How does a small protein hold on to a surface that is part greasy, part bare backbone? The target here is a bacterial acyltransferase, and the site in question offers both. Short strands present Ile48, Ile85, Val87 and Ala115, while the loops between them add Phe82, Val103, Val105, Val117 and Pro118, along with a run of small residues, Gly99 to Val103, and another glycine at Gly116. Small residues leave backbone within reach, and backbone wants hydrogen-bonding partners. Charge is sparse: Lys50 and Asp51 sit side by side at one edge. A binder must therefore cover nonpolar side chains, satisfy exposed backbone, and decide what to do about that charged edge.

Nothing here has been tested at the bench: structures and effects on binding alike are computed by a model.

The target's sequence is: MSFAKGIDIRSPHLVEIGHHVSFGKNFTCEVDVRIGNHVLVSSNVSFIGKDHPFEDPSTTVYEAARLDNSFVEVGSDVLIGFGSIIVGSVRVGDGCIIGAGSVVVQDLPPYTVCAGVPAKPIRPRYRHSSEGELQPESPPERVD

The binder is a minibinder that meets this site with two helices. Its starting sequence is: HHYDLENLSEEEAIKLRQEIALDMARNGASEEMEEELNEVQAALSEGESPEEFIRKLKEFVEKFGDKFPFLHQ

Here is the predicted structure of the unmutated complex.
């Protein structure tokens, strides 16, 4: 795990980060986070929570705040591109490549290149050797 | 949220683009807006210069800025 200058982590309860995880400059995190292994978080990435439902007449403000348990879960072998925002609660699958400047508001499938505002799957990360089957090659174990 | 578009630093421009993108993801945007914001991001990511990124961001705001209430406070 390595940190660049300007990182601001305000996670209230849980931070679990595996090995070979790098963070670029100006990373911010406002939610619970779990990150696997071999993950590259580029500069200016933010993990944020969803808005609270303060207008819900069935809950008080105090109860709504206690029920807000936003999280971001990132698998292993993931690249999060420069300037992306991940809005919890979401799960980013193993092997995802998230394009620069994306806003992630939903779960992303594994081994998929995803991008956009909002982020969506664009294509499989690896080419398949036969029709209809997923057989991705493992990426290099090392991350710089 | 008051931005001086004549004097944006690169860091301010990055944050402004992020605020625009977050608003679009939460409140919806036209395909045209999405495509043009992606072009602004490409100028930053493919990195000819910070000046080109800032110029494209200013063009985006000139064209679509009235759609973002936080820019008009």
């Amino acid at each position: 795990m390595s940190f660049a200058k300007g990182i601001d982590i305000r996670s209230p309860h849980l931070v679990e980060i595996g090995h070979h995880v790098s963070f670029g400059k100006n990373f911010t995190c406002e939610v619970d986070v779990r990150i696997g292994n071999h993950v590259l978080v580029s500069s200016n990435v933010s993990f944020i929570g969803k808005d609270h439902p303060f207008e819900d007449p069935s809950t008080t403000v105090y109860e709504a705040a206690r029920l807000d348990n936003s999280f971001v879960e990132v698998g292993s072998d993931v690249l999060i591109g420069f300037g992306s925002i991940i809005v919890g609660s979401v799960r980013v699958g193993d092997g995802c490549i998230i394009g620069a400047g994306s806003v992630v508001v939903q779960d992303l499938p594994p081994y998929t290149v995803c991008a956009g505002v909002p982020a969506k799957p664009i294509r499989p990360r690896y080419r398949h050797s036969s029709e209809g089957e997923l057989q991705p090659e493992s990426p290099p174990e090392r991350v710089d | 949220h008051h931005y001086d578009l004549e004097n944006l630093s690169e860091e301010e421009a990055i944050k402004l683009r992020q605020e625009i993108a977050l608003d679009m993801a939460r409140n919806g945007a036209s395909e045209e807006m999405e495509e043009e914001l992606n072009e602004v991001q490409a100028a930053l990511s493919e990195g000819e210069s910070p000046e080109e990124f800032i110029r494209k961001l200013k063009e985006f705001v000139e064209k679509f800025g009235d759609k973002f209430p936080f820019l008009h406070q």

In the starting model, helix 1 does most of the work. Binder Ile14 rests on target Asn44 and Phe82, Leu22 on Ile48, Ala21 on Val117 and Ala25 on Val103. Gln18 hydrogen-bonds to the backbone of Asn44 and Gly83 and lies against Ile85. Arg17 hydrogen-bonds to the backbone of Gly101, and Arg26 forms a salt bridge with Asp51. Helix 2 adds Gln41, against Ala100 and Gly101, and Leu44, against Phe82. Each variant below is built on the running best, which at first is this starting design.

The first variant is L22A/R26M/E34K. With these three edits, the binder may well bind the target far less avidly, so none is kept. Leu22 covers Ile48, Arg26 pairs with Asp51, and Glu34, on helix 2, only grazes Val117 and Pro118. The model finds no reliable placement for the variant, so there are no new contacts to compare. Alanine removes nonpolar bulk and methionine removes a positive charge; either loss could contribute, but with three edits made together the blame cannot be divided.

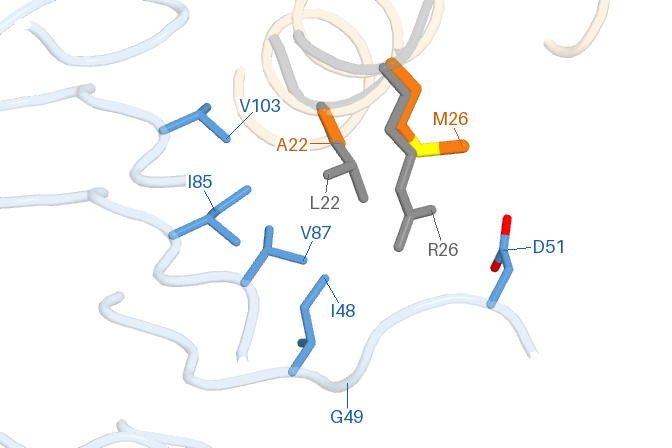
L22A and R26M, laid onto the earlier design's pose, near target Ile48, Asp51 and Ile85, with old side chains in gray, new ones in orange and the target's residues in blue. Dashes in these pictures mark polar contacts in a single prediction; some don't hold up in repeat predictions, and the text doesn't count them.

Next comes R17Y, in the middle of helix 1. As a one-line prediction: mut=R17Y vs ref=the running best -> better. The edit is carried forward. Arg17 hydrogen-bonds to the backbone of target Gly101 and lies against that residue, and Tyr17 does both as well. The differences appear on helix 2: Leu37 now rests on Val117, Asn38 hydrogen-bonds to the backbone of Val117, and Gln41 trades its packing on Ala100 for a hydrogen bond to that residue's backbone. In exchange, Ile14 lets go of Asn44. Tyrosine may suit this spot because it combines hydrogen-bonding ability with an uncharged aromatic ring.

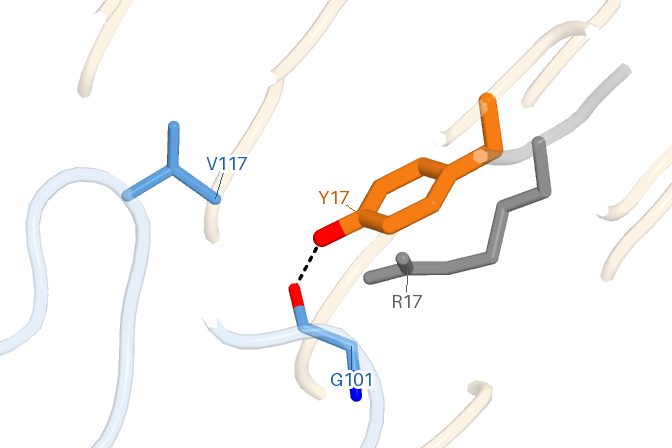
R17Y beside target Gly101 and Val117.

I14L exchanges one nonpolar side chain for another of the same size but different branching. The interface with the target after I14L is plausibly more stable, and Leu14 joins the running best. Ile14 touches only Phe82 by this stage; Leu14 reaches both Phe82 and Asn44, restoring the contact that was lost with the previous edit. The likely benefit is simply broader nonpolar cover at this end of helix 1.

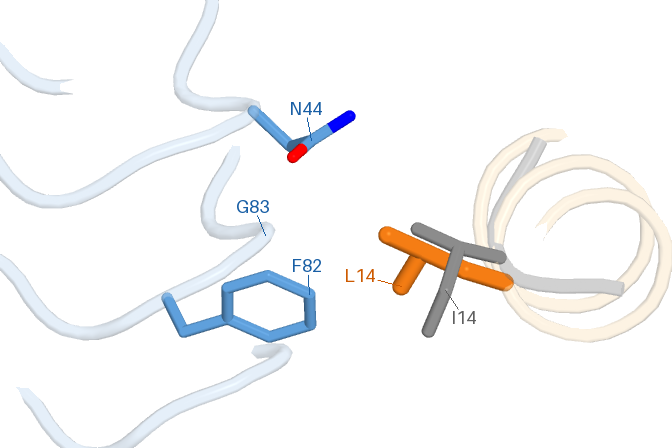
I14L beside target Asn44, Phe82 and Gly83.

L37Y places an aromatic ring on helix 2. With it, the binder may well bind the target far less avidly, and Leu37 stays. The contacts do not explain so large a predicted drop: Leu37 rests on Val117, and so does Tyr37. Tyrosine is much bulkier than leucine, so crowding is a reasonable guess, but only a guess.

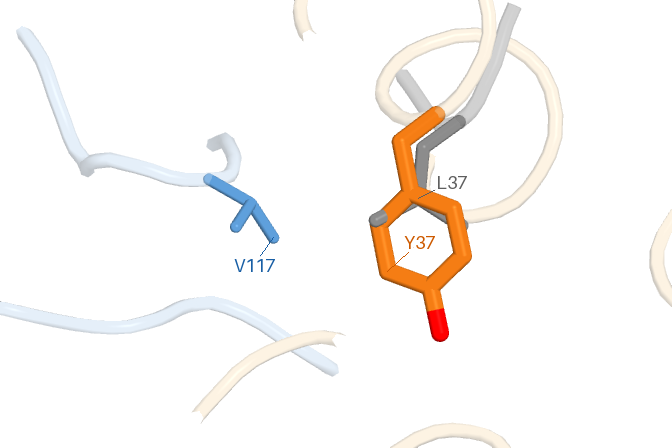
L37Y beside target Val117.

H1Q/E34Y/L37V combines an edit in the loop at the start of the chain with two on helix 2. In prediction, mut=H1Q/E34Y/L37V vs ref=the running best -> better, and all three edits are carried forward. Position 1 has no lasting contact with the target before or after. Glu34 hardly meets Val117 and Pro118, whereas Tyr34 settles against both. Val37 keeps the contact with Val117 that Leu37 had, and Ser45 newly rests on Ala100. An aromatic ring plausibly suits the Val117 and Pro118 surface better than a charged carboxylate does, but the edits arrive together, so none can claim the gain alone.

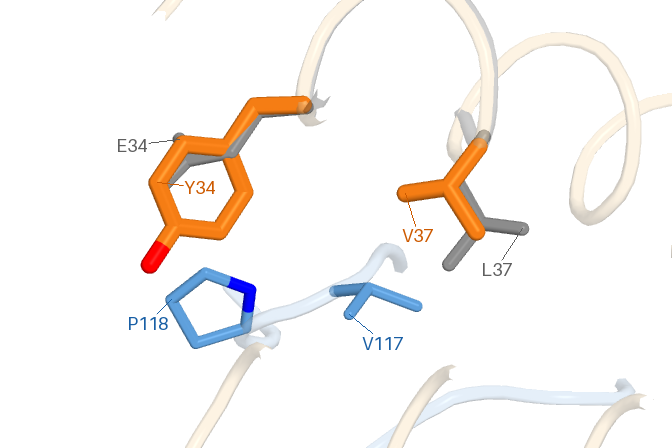
E34Y and L37V beside target Val117 and Pro118.

N38S shortens a polar side chain on helix 2. The interface with the target after N38S is plausibly less stable, so Asn38 remains. Asn38 hydrogen-bonds to the backbone of Val117; Ser38 makes no lasting contact with the target at all. Serine is also polar, but it is smaller, and probably too short to replace asparagine here.

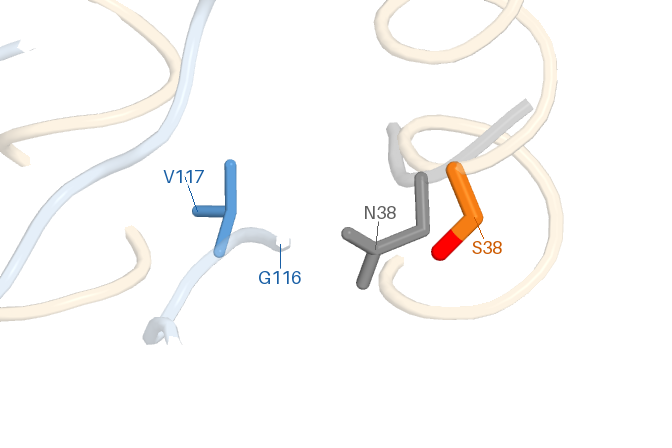
N38S beside target Gly116 and Val117.

L22A now appears by itself, on helix 1. With L22A, the binder may well bind the target less avidly, and Leu22 is retained. In the running best, Leu22 covers both Ile48 and Ile85. Ala22 loses Ile48 and is left with only a light touch on Ile85 and Val103. The inference is direct: a nonpolar patch is uncovered when the side chain above it shrinks. This also suggests that L22A could have contributed to the poor showing of the first variant, though it does not settle how much.

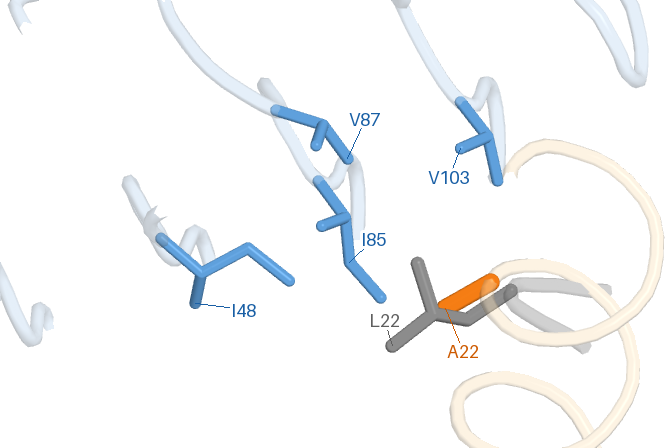
L22A beside target Ile48, Ile85, Val87 and Val103.

L22I/N27G/V37A touches both helices. The model's verdict is mut=L22I/N27G/V37A vs ref=the running best -> worse, and the running best is unchanged. Ile22 keeps Leu22's hold on Ile48 and Ile85. Asn27 is only marginally in contact with Asp51, and Gly27 not at all. Val37 rests on Val117, but Ala37 does not, although Gln41 moves onto Val117 instead. Arg26 also loses its hydrogen bond to the backbone of Gly49. Lost nonpolar cover at position 37 is one plausible cost, but the three edits cannot be separated.

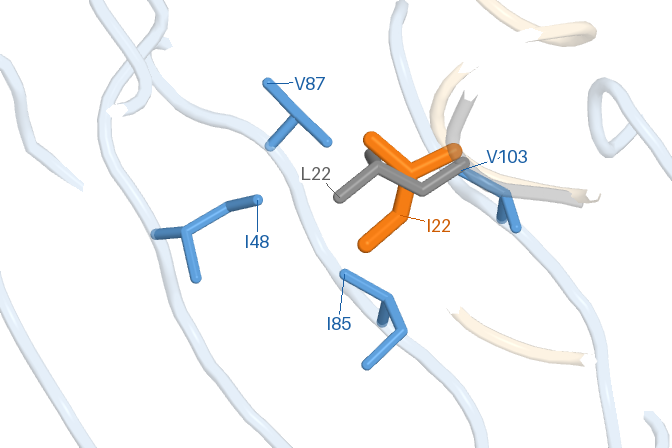
L22I beside target Ile48, Ile85, Val87 and Val103.

R26F replaces a charged side chain with an aromatic one at the edge of the site. The interface with the target after R26F is plausibly less stable, so Arg26 stays. Arg26 pairs with Asp51 and hydrogen-bonds to the backbone of Gly49. Phe26 gives up both and lies against Lys50 and Val87, while Leu44, over on helix 2, loses Phe82. The large ring may be poorly accommodated here, although these contacts alone cannot show whether its bulk or the missing charge matters more.

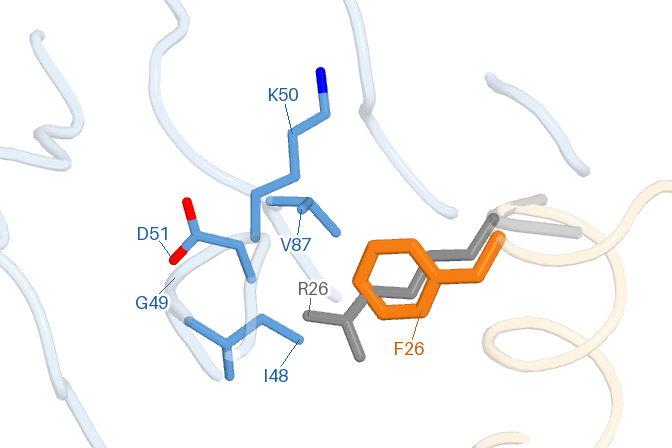
R26F beside target Ile48, Gly49, Lys50, Asp51 and Val87.

A21R/L22I/L44E brings two charged side chains to nonpolar positions. With these edits, the binder may well bind the target far less avidly, and none is adopted. Ala21 sits on Val117, Leu22 on Ile48 and Ile85, and Leu44 on Phe82 and Ala100. Once again the model settles on no dependable arrangement, so the new contacts are unknown. Burying charge against nonpolar residues is usually costly, which makes Arg21 and Glu44 the natural suspects, but the variant cannot tell them apart.

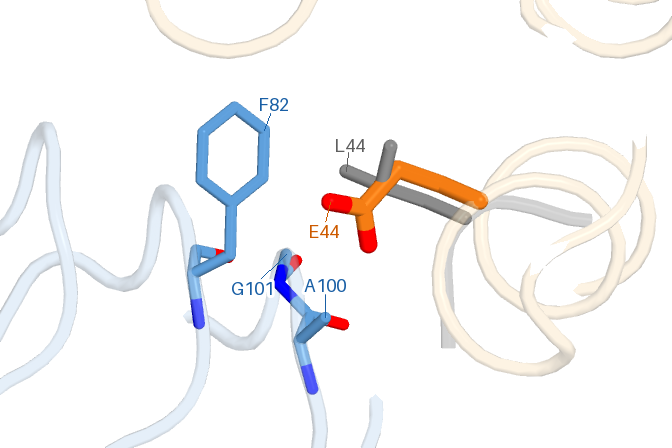
L44E, laid onto the earlier design's pose, near target Phe82, Ala100 and Gly101.

E19R reverses a charge on helix 1. By prediction, mut=E19R vs ref=the running best -> equivalent, and Glu19 is kept. Neither Glu19 nor Arg19 has a lasting contact with the target, so it is unsurprising that even a full change of charge makes little difference.

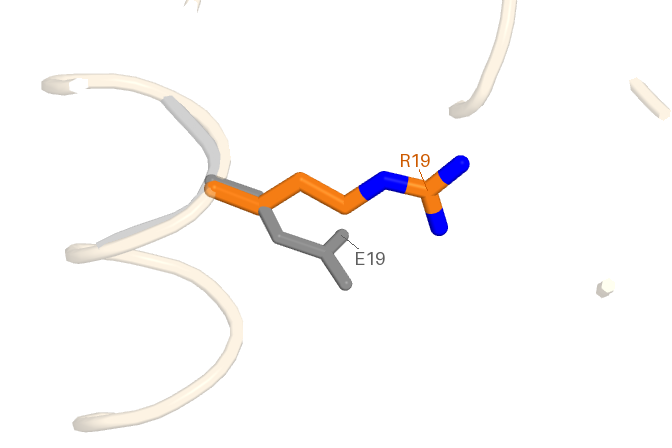
E19R, at a position with no target residue close enough to be drawn.

Y17W/A25I/R26V enlarges two side chains on helix 1 and trims a third. The interface with the target after these edits is plausibly far less stable, and the running best stands. Trp17 keeps Tyr17's hydrogen bond to the backbone of Gly101 and its packing there, and adds Val117. Ala25 rests on Val103; Ile25 adds Val117 and Pro118. Val26, by contrast, makes no lasting contact, so Arg26's links to Asp51 and Gly49 disappear. Two positions gain contacts, yet the prediction is much poorer, and the contacts do not explain why. More contact is not automatically better binding, and no single edit can be blamed.

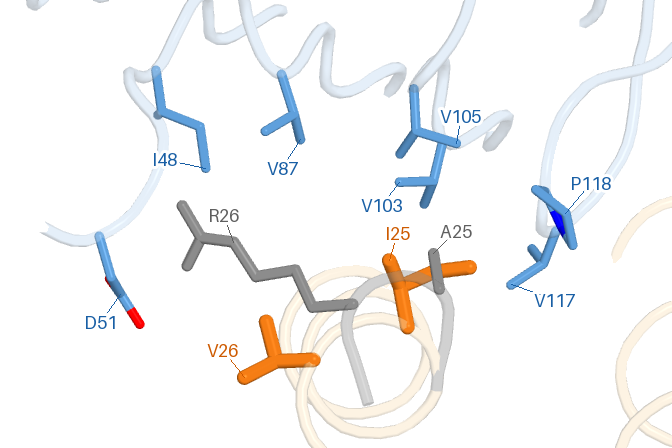
A25I and R26V beside target Asp51, Val87, Val103, Val117 and Pro118.

Y34H swaps one aromatic ring for a smaller, more polar one. With Y34H, the binder may well bind the target just as before, and Tyr34 is retained. Tyr34 lies against Val117 and Pro118; His34 instead hydrogen-bonds to the backbone of Val117. A polar contact seems able to stand in for a nonpolar one here, perhaps because this part of the target offers both kinds of surface.

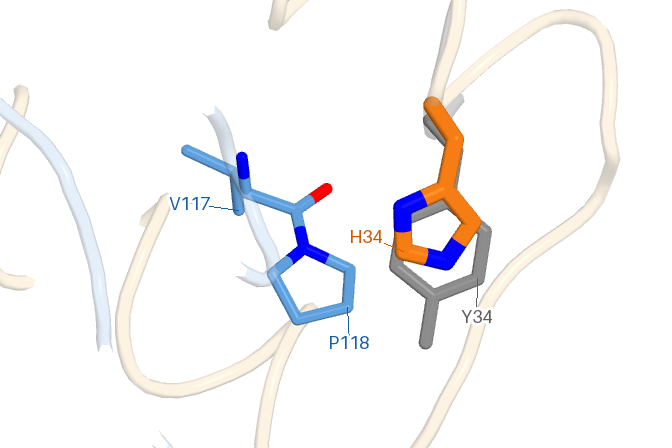
Y34H beside target Val117 and Pro118.

R26L returns to the charged edge, this time with a medium-sized nonpolar side chain. The predicted comparison is mut=R26L vs ref=the running best -> equivalent, and Arg26 is kept. Leu26 gives up the salt bridge with Asp51 and the hydrogen bond to the backbone of Gly49, gaining only faint contact with Val87 and Val105. The salt bridge therefore seems to add little overall, possibly because charged groups give up favorable contact with water when they pair. It also makes the missing charge a weaker explanation for the result of R26F.

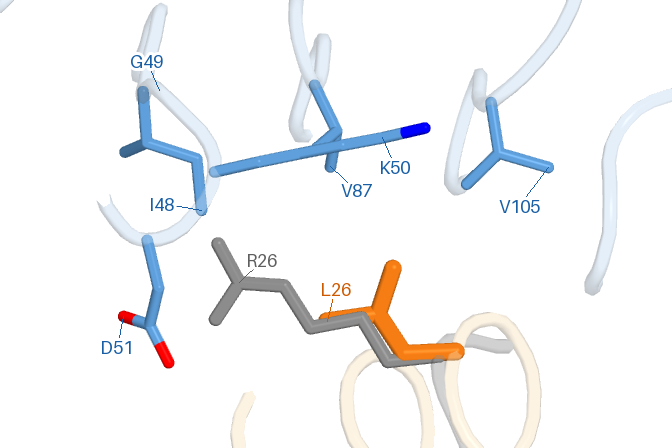
R26L beside target Gly49, Asp51, Val87 and Val105.

L44I changes only the branching of a nonpolar side chain on helix 2. The interface with the target after L44I is plausibly as stable as before, and Leu44 remains. Leu44 touches Phe82 and Ala100; Ile44 leaves Phe82, keeps Ala100 and adds Gly101. With size and polarity preserved, one set of contacts may make up for the other.

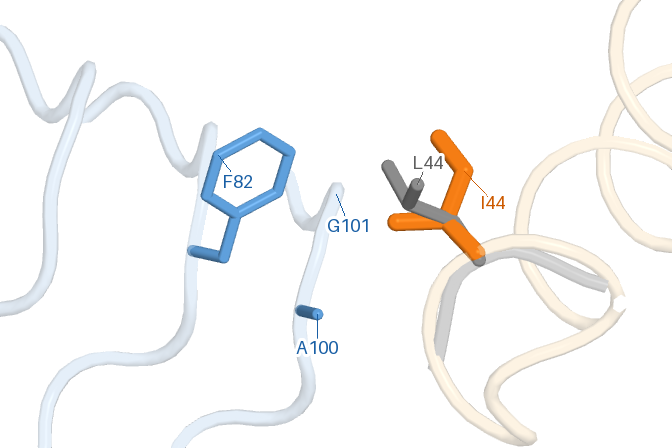
L44I beside target Phe82, Ala100 and Gly101.

Q41E alters little in size but introduces a negative charge. With Q41E, the binder may well bind the target far less avidly, so Gln41 stays. Gln41 hydrogen-bonds to the backbone of Ala100 and rests on Gly101 and Gly116. Glu41 still touches both glycines, adds Val117, and hydrogen-bonds to the backbone of Gly116 rather than Ala100; Leu44 also loses Phe82. As the two side chains are so alike in size, the added charge is the likeliest culprit.

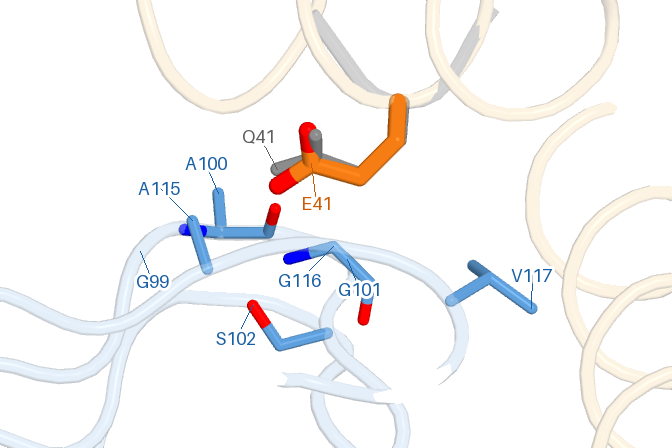
Q41E beside target Ala100, Gly101, Gly116 and Val117.

V37I adds a little nonpolar bulk on helix 2. In the model's estimate, mut=V37I vs ref=the running best -> equivalent, and Val37 is kept. Both side chains rest on Val117, and the slightly larger one brings no predicted advantage.

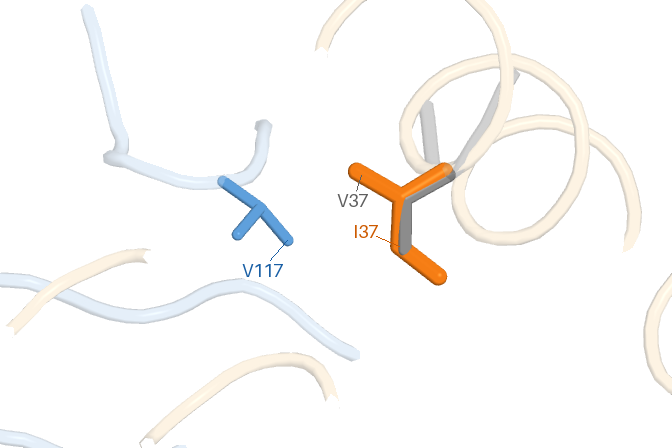
V37I beside target Val117.

The overall best is therefore the design carrying H1Q, I14L, R17Y, E34Y and L37V, which is predicted to bind far better than the starting one. Its sequence is: QHYDLENLSEEEALKLYQEIALDMARNGASEEMYEEVNEVQAALSEGESPEEFIRKLKEFVEKFGDKFPFLHQ

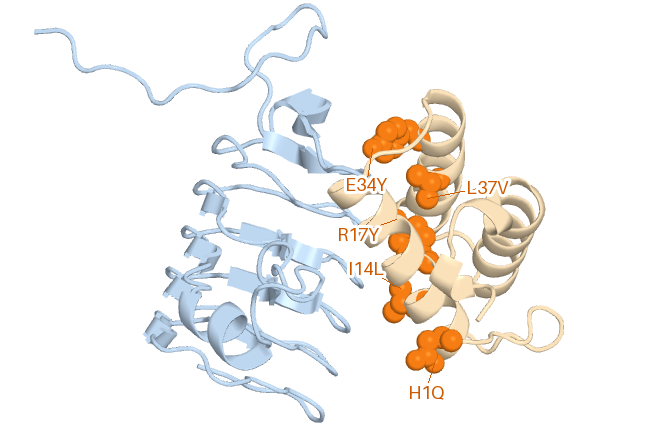
The whole final complex, with the target in pale blue, the binder in pale orange and the side chains that differ from the start shown as orange spheres.

What, then, does this target want from a binder? The predictions favor nonpolar side chains of moderate size over its greasy patches. Position 22 needs enough bulk to cover Ile48 and Ile85: leucine serves, and alanine alone is predicted to be worse. Position 14 favors leucine over isoleucine, against Phe82 and Asn44. Position 44 accepts leucine or isoleucine, and position 37 valine or isoleucine, but tyrosine at 37 is strongly disfavored.

Exposed backbone calls for neutral polar groups of the right length. Asn38 serves Val117 better than serine does, and Gln41 is strongly preferred to glutamate near Ala100 and Gly116. Tyr17 improves on arginine at Gly101. At position 34, tyrosine and histidine are predicted to do equally well by different means; tyrosine's advantage over the original glutamate is plausible but never isolated.

The charged edge matters less than it looks. Arg26 can pair with Asp51, yet leucine is predicted to do as well, while phenylalanine does worse. Position 19, away from the target, tolerates a reversed charge.

The predictions advise against a negative charge at position 41 and excess bulk at position 37. They also give reason for caution, though not proof, about charge at positions 21 and 44 and about enlarging position 25, since those edits were only tried in company.